# A nanobody against an SseB N-terminal domain-containing protein

The starting design is a 117-residue nanobody set against an SseB protein N-terminal domain-containing protein from Kibdelosporangium, possibly just one domain of it. All structures and binding outcomes here are computed predictions rather than measurements.

Target sequence: MVAAFRRATVYAERHDTAIPMRDYPAGQGLWLPVYSSLAEMARSLGRECAFFSLSGADLLDDLVPCLTRAHGRIIAVMLDPDSAHAMAFPPVRGIVPDDIAVSGGGR

Starting design: DVQLVESGGGVVQPGGSLRLSCVASGYTFNFVLVGWYRQAPGKEREKVAHILSDGFTDYADSAKGRFTISRDESKNTVYLQMNSLRPEDTAAYYCRALPFDSPGFYWGQGTLVTVSS

Predicted complex (target, then binder):
Amino acid sequence: MVAAFRRATVYAERHDTAIPMRDYPAGQGLWLPVYSSLAEMARSLGRECAFFSLSGADLLDDLVPCLTRAHGRIIAVMLDPDSAHAMAFPPVRGIVPDDIAVSGGGR
Amino acid sequence: DVQLVESGGGVVQPGGSLRLSCVASGYTFNFVLVGWYRQAPGKEREKVAHILSDGFTDYADSAKGRFTISRDESKNTVYLQMNSLRPEDTAAYYCRALPFDSPGFYWGQGTLVTVSS
Repeated sequence: MVAAFRRATVYAERHDTAIPMRDYPAGQGLWLPVYSSLAEMARSLGRECAFFSLSGADLLDDLVPCLTRAHGRIIAVMLDPDSAHAMAFPPVRGIVPDDIAVSGGGR
Repeated sequence: DVQLVESGGGVVQPGGSLRLSCVASGYTFNFVLVGWYRQAPGKEREKVAHILSDGFTDYADSAKGRFTISRDESKNTVYLQMNSLRPEDTAAYYCRALPFDSPGFYWGQGTLVTVSS
């Protein structure tokens, strides 16, 4: 599933110079909503919005690490968050670069 | 299509300074993320510095304290100020950007920096 995500193009909302992320109050985490299509984005947000797009690989390898350092908080990516096919990509080894990866959620 | 154009490379002595520039041709340079990368002969391309749309900057360990990435919105330009240059900084330097309203990352053509006596 990660490999398919990495090859895909995803869309993200942009507010002027900001990238909206949702605070996840179980600790210090943030999550970044991304969408598999502009139609999914429009359905989920219920409005027109400014956006940008990139590959899942560029998102996980370049943008997420930079946002993580900027916010000082862990970031999980959430694909299509308001759909039946919503999927999370947590910031763990094998998903994001090791220098920003946290321990998996599983002990 | 977005075209990125780097400039400011050249030959400089150790301890010297250069400022590299990156502009987007034909469009307002409105970006989510811009980075500078470099590639020395026979080596893999490596990150040097990033700047986010909100102004946050991040640096590779080799660049910290010597290099500064910055943005001038009025000129649609991203800069890399390189100070205290060393022979190991010799490389082709590339701008890479994730622009607003264009899909994916774009690369510039590169600009050469040579640091030698």

Numbering runs sequentially along each chain, without an antibody scheme. Binder Val32 and Leu33 in the CDR1 loop, Leu52 in CDR2 and Leu98 in CDR3 cover a hydrophobic patch formed by target Ile19, Phe52, Leu54, Leu63, Cys66 and Leu67. Binder Phe56 lies against target helix residues Arg69 and Ala70, and binder Phe100 against target Arg14. Salt bridges join binder Arg96 to target Asp58 and Asp62, and binder Asp58 to target Arg69.

Each variant is built on and compared with the best design so far, called the template.

Variant 1. With arginine in place of Ser102 and leucine in place of Phe105, both in CDR3, the prediction is impaired binding. Position 102 still only grazes target Ser53. Leu105 keeps the ring's contact with target Asp58 but loses Asp62, and binder Gly104 loses its backbone hydrogen bond to target Ser53, suggesting a shifted loop.

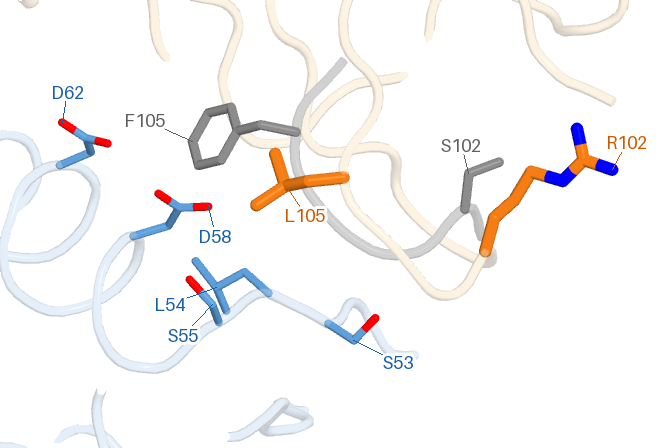
Leucine replacing Phe105 and arginine replacing Ser102, with old side chains gray, new ones orange, and target residues including Ser53, Asp58 and Asp62 blue. The close-ups each come from a single predicted structure, whose polar contacts are dashed; a bond that most other predictions lack is treated as absent in the text.

Variant 2. Isoleucine goes in place of both Phe56 and Phe100, and the computed verdict is destabilizing for binding. The rings rested on target Arg69 and Ala70, and on Arg14, respectively. No reliable pose emerges without them, perhaps because isoleucine lacks their broad faces.

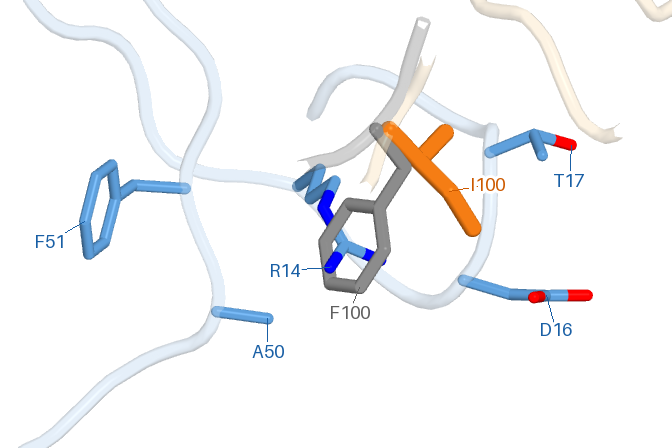
Isoleucine replacing Phe100, with target Arg14, Asp16 and Thr17.

Variant 3. Against the template, aspartate in place of Leu33 with proline in place of Ser102 loses heavily on predicted affinity. Leu33 sat on target Leu63 and Cys66, whereas Ser102 hardly made contact. The new pose is uncertain, but burying a charge on that patch is probably costly, and proline may also constrain CDR3.

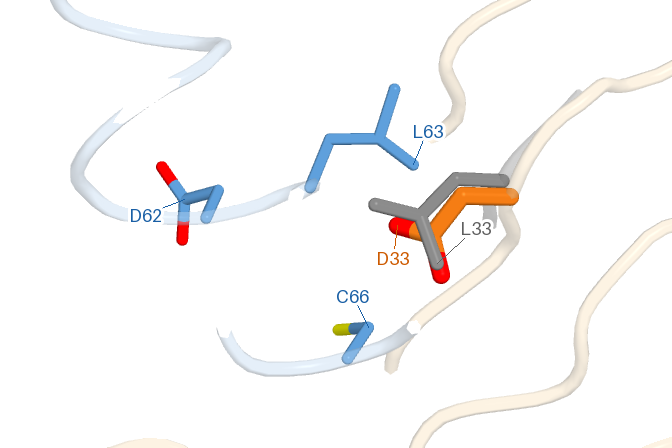
Aspartate replacing Leu33, with target Asp62, Leu63 and Cys66.

Variant 4. Serine in place of Asp54, in CDR2, is predicted to be affinity-enhancing. Neither residue holds a steady contact with the target, and neighbouring binder Ser53 stops packing against target Thr17, so the contacts do not explain the gain. This variant becomes the template.

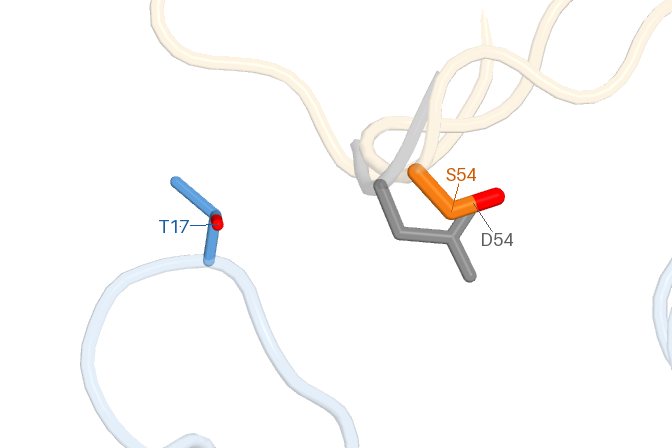
Serine replacing Asp54, with target Thr17.

Variant 5. With threonine in place of Asn30 and tyrosine in place of Phe100, the modelled complex shows essentially unchanged binding. Position 30, in CDR1, gives up faint contacts with target Arg14 and Thr17. Tyr100 stays on target Arg14 and trades packing against Thr17 and Phe52 for a hydrogen bond to the Asp16 backbone. These changes may offset one another, and the template stays.

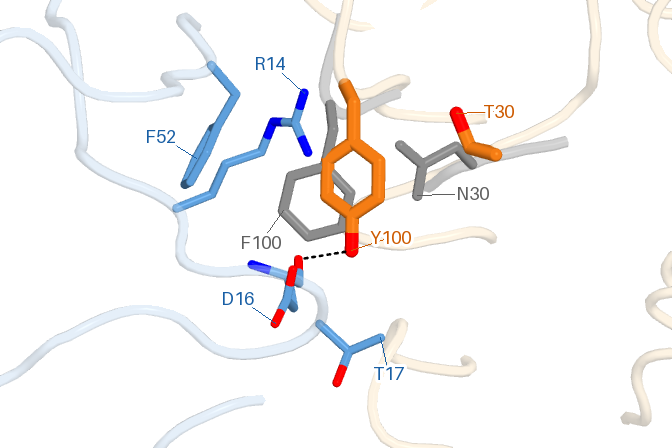
Tyrosine replacing Phe100 and threonine replacing Asn30, with target Arg14, Asp16, Thr17 and Phe52.

Variant 6. The short version for tyrosine in place of Leu52 and glycine in place of Ser102: worse binding is expected. Tyr52 adds target Ile19 and Ala70 to leucine's contacts, while Gly102 merely brushes target Ser53. However, binder Leu33 comes off target Leu63, so the larger ring may gain its contacts at a neighbour's expense.

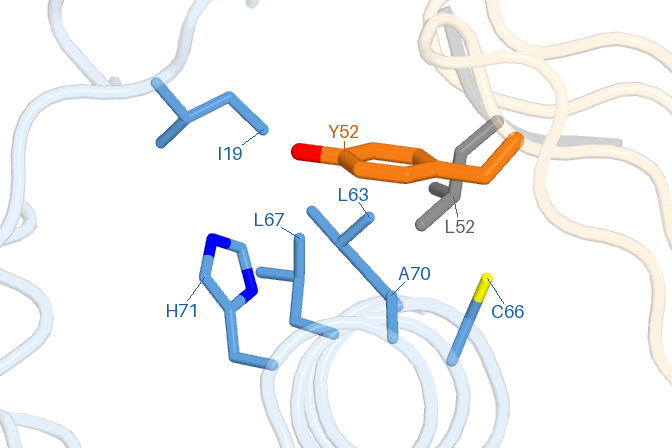
Tyrosine replacing Leu52, with target Ile19, Cys66, Leu67 and Ala70.

Variant 7. For isoleucine in place of Leu52 and leucine in place of Phe56, the prediction is impaired binding. Both positions leave target Cys66, and Leu56 also leaves Arg69, settling on Ala70 and His71. Binder His50 gains packing and a hydrogen bond at target Cys66, apparently too little to compensate.

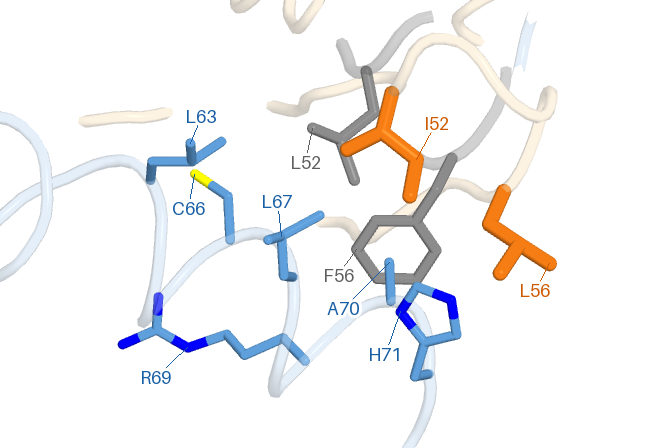
Isoleucine replacing Leu52 and leucine replacing Phe56, with target Cys66, Leu67, Arg69, Ala70 and His71.

Variant 8. Methionine goes in place of Val32 and asparagine in place of Leu52, and the computed verdict is strongly destabilizing for binding. Val32 touched target Phe52 and Leu63, and Leu52 touched Cys66 and Leu67. The variant cannot be placed reliably. A polar amide probably suits this greasy surface poorly, though methionine may share the blame.

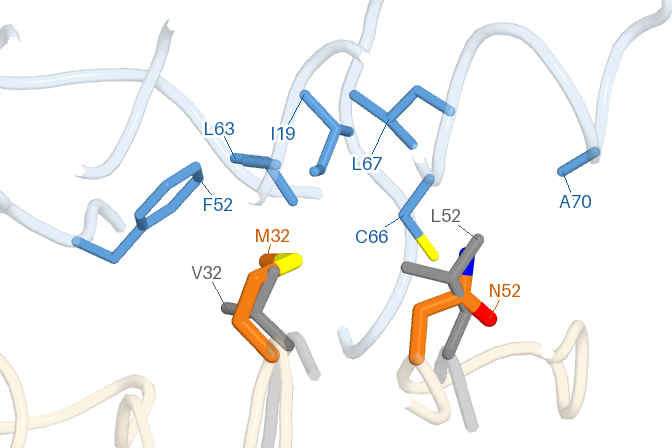
Methionine replacing Val32 and asparagine replacing Leu52, with target Phe52, Leu63, Cys66 and Leu67.

Variant 9. Against the template, valine in place of Leu52 with glutamine in place of Ser53 loses by a wide margin on predicted affinity. With no dependable pose, explanations are tentative. Valine may fall short of target Cys66 and Leu67, and glutamine may be too long where serine hydrogen-bonded to the backbone of target Thr17.

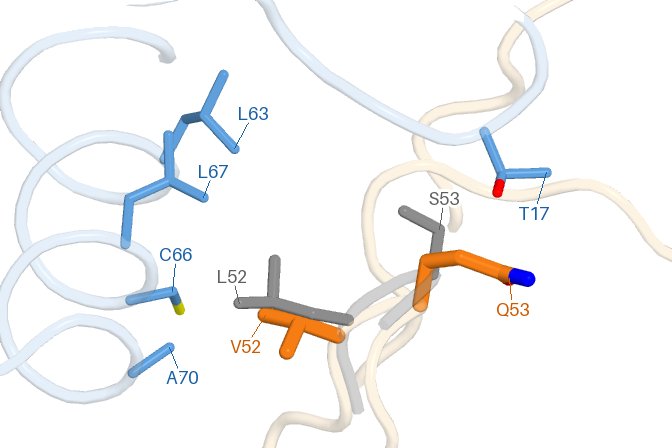
Valine replacing Leu52 and glutamine replacing binder Ser53, with target Thr17, Cys66 and Leu67.

Variant 10. Isoleucine in place of Leu52, with arginine in place of Pro103, is predicted to be affinity-reducing. Ile52 keeps target Cys66 but loses Leu67, while position 103 in CDR3 still only skims target Ser53. Isoleucine branches closer to the backbone than leucine, so shape may matter here as well as hydrophobicity.

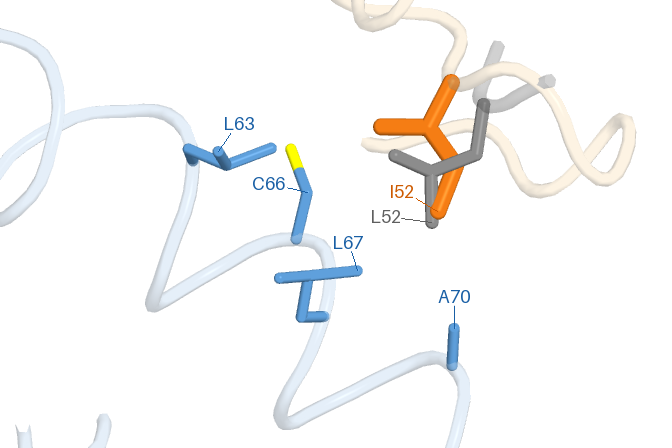
Isoleucine replacing Leu52, with target Leu63, Cys66, Leu67 and Ala70.

Variant 11. With leucine in place of Val32 and glutamate in place of Asp101, the modelled complex shows about the same binding. Leu32 keeps target Phe52 and Leu63 and adds Ile19, although binder Leu98 loses target Phe52. Glu101 preserves the salt bridge to target Arg14. Both substitutions conserve the chemistry, which may explain the tie, and neither is kept.

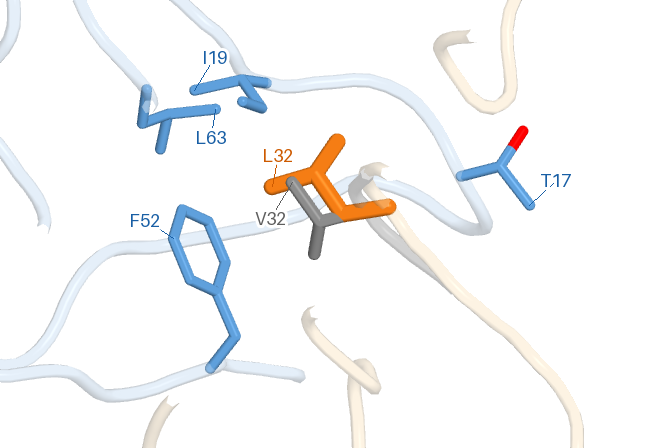
Leucine replacing Val32, with target Ile19, Phe52 and Leu63.

Variant 12. The short version for isoleucine in place of Val32 and glycine in place of Leu33: far worse binding is expected. No trustworthy pose remains. Isoleucine adds just one carbon beside target Phe52 and Leu63, whereas glycine removes the whole side chain that covered target Asp62, Leu63 and Cys66, making it the likelier cause.

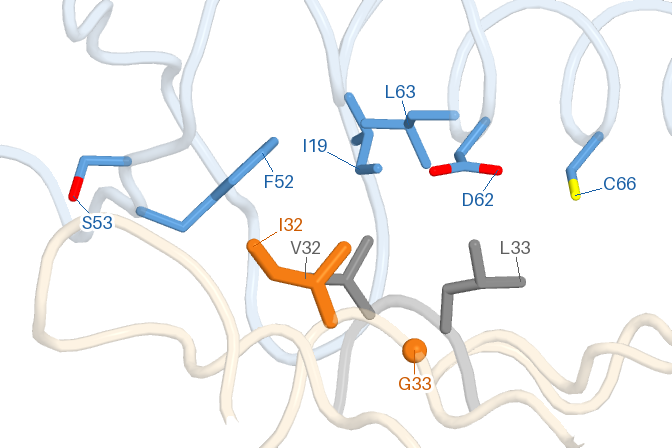
Isoleucine replacing Val32 and glycine replacing Leu33, with target Phe52, Asp62, Leu63 and Cys66.

Variant 13. For alanine in place of Ser53 and tryptophan in place of Phe100, the prediction is improved binding. Ala53 gives up the hydrogen bond to the backbone of target Thr17. Trp100 meets target Arg14, Thr17 and Phe52 as phenylalanine did, and its larger ring may cover them more fully. Neither substitution is tested alone, and both enter the template.

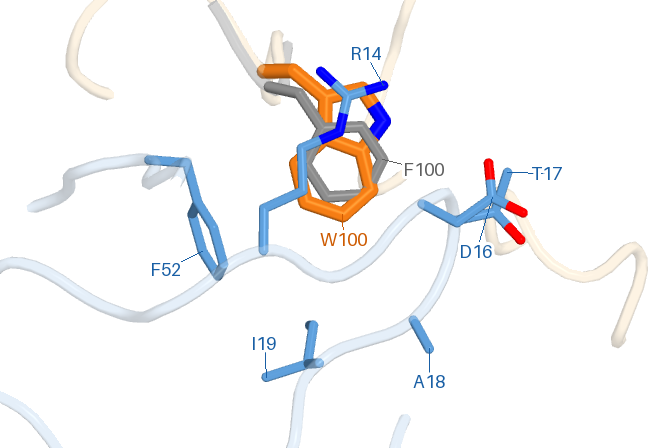
Tryptophan replacing Phe100, with target Arg14, Thr17, Ile19 and Phe52.

Variant 14. Glutamine goes in place of Asn30 and asparagine in place of Pro103, and the computed verdict is destabilizing for binding. Position 30 loses a faint touch on target Arg14. Asn103 hydrogen-bonds to target Ser53, and binder Asp101 and Ser102 gain backbone hydrogen bonds to target Phe51 and Ser53. These gains leave the result unexplained, though losing proline's rigidity could carry a cost.

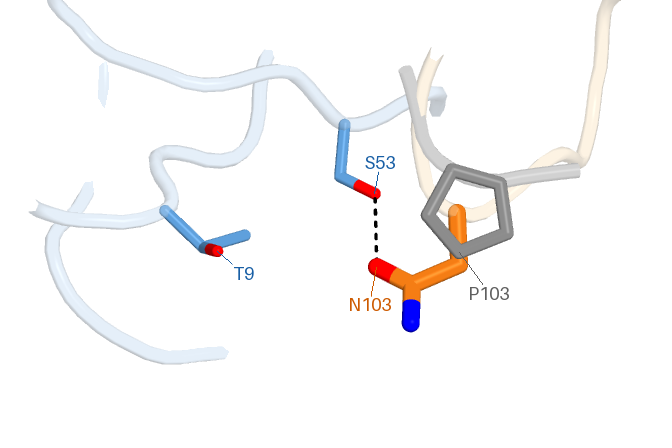
Asparagine replacing Pro103, with target Thr9 and Ser53.

Variant 15. Against the template, aspartate in place of Phe56 with leucine in place of Gly104 loses on predicted affinity. Asp56 keeps target Ala70 but leaves Arg69, forming no salt bridge despite the opposite charge. Leu104 loses glycine's backbone hydrogen bond to target Ser53, and binder Leu33 and Leu98 each shed a hydrophobic contact. Either substitution could be responsible.

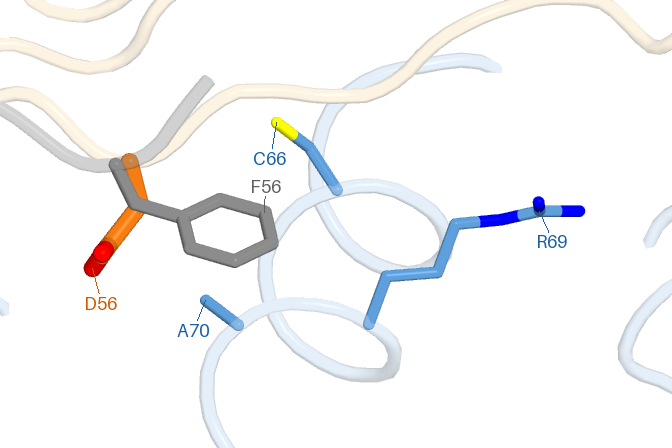
Aspartate replacing Phe56, with target Cys66, Arg69 and Ala70.

Variant 16. Serine in place of both Thr28 and Phe105 is predicted to be affinity-enhancing. Position 28, in CDR1, has no steady contact either way. Phe105 lay against target Asp58 and Asp62, whereas Ser105 only grazes Asp58. Binder His50, Phe56 and Leu98 gain target Asp62, Cys66 and Asp58, respectively, although binder Leu52 and Leu98 lose hydrophobic contacts. A small polar residue may suit this acidic edge, but the credit belongs to the pair, and both join the template.

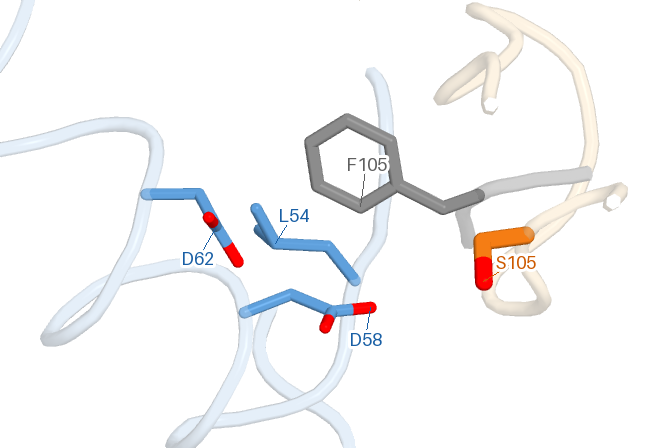
Serine replacing Phe105, with target Leu54, Asp58 and Asp62.

Variant 17. With valine in place of Phe56, the modelled complex shows impaired binding. The ring spanned target Cys66, Arg69 and Ala70, but valine reaches only Ala70. Binder Val32 also loses target Leu63, and binder Lys64 comes near the similarly charged target Arg69. This lone substitution suggests that the ring's reach helps seat CDR2 on the helix.

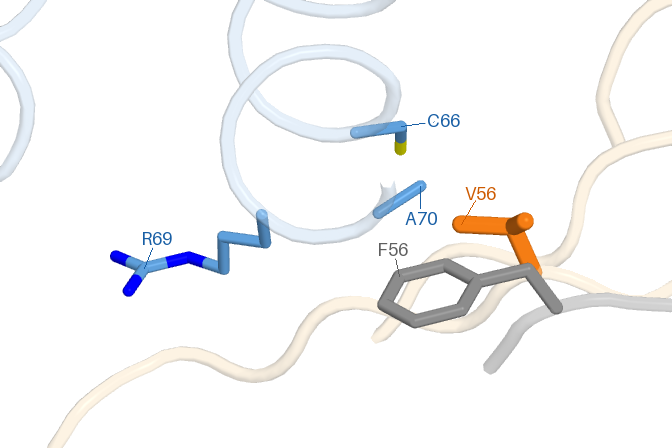
Valine replacing Phe56, with target Cys66, Arg69 and Ala70.

The best design overall is variant 16, which differs from the start by Ser28, Ala53, Ser54, Trp100 and Ser105. It is predicted to bind far better than the starting design, and its interface is modelled with confidence.

Final design: DVQLVESGGGVVQPGGSLRLSCVASGYSFNFVLVGWYRQAPGKEREKVAHILASGFTDYADSAKGRFTISRDESKNTVYLQMNSLRPEDTAAYYCRALPWDSPGSYWGQGTLVTVSS

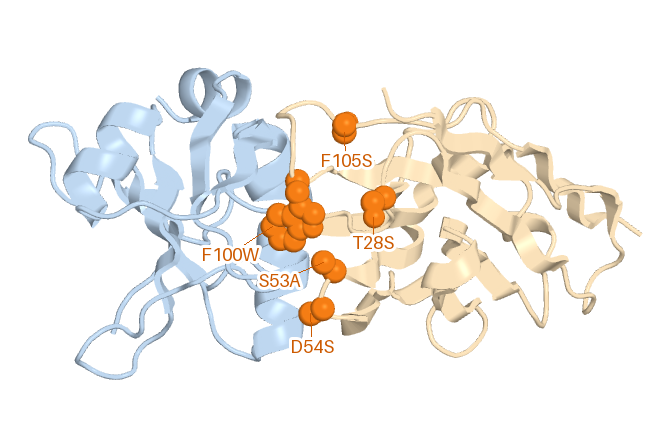
The whole final complex, with the target pale blue, the binder pale orange and side chains that differ from the start as orange spheres.

The predictions favor a binder with aliphatic side chains over target Phe52, Leu63 and Cys66: valine or leucine at binder position 32, and leucine at 33 and 52. They favor aromatic rings on either side, with Phe56 along the target helix and Trp100 against target Arg14, Thr17, Ile19 and Phe52. Small residues are favored at binder positions 53, 54 and 105, though only Ser54 is tested alone. The salt bridges from binder Arg96 and Asp58, and the hydrogen bond from binder Tyr37 to target Asp62, appear in both the starting and final designs, but no substitution probes them.

The predictions argue against smaller, nonaromatic residues at position 56. On the evidence of paired substitutions, they also discourage aspartate or glycine at 33, isoleucine at 100, and every replacement tried for Leu52. Extra contacts or hydrogen bonds alone are a poor guide to predicted binding, so judge each substitution by what happens across the whole interface.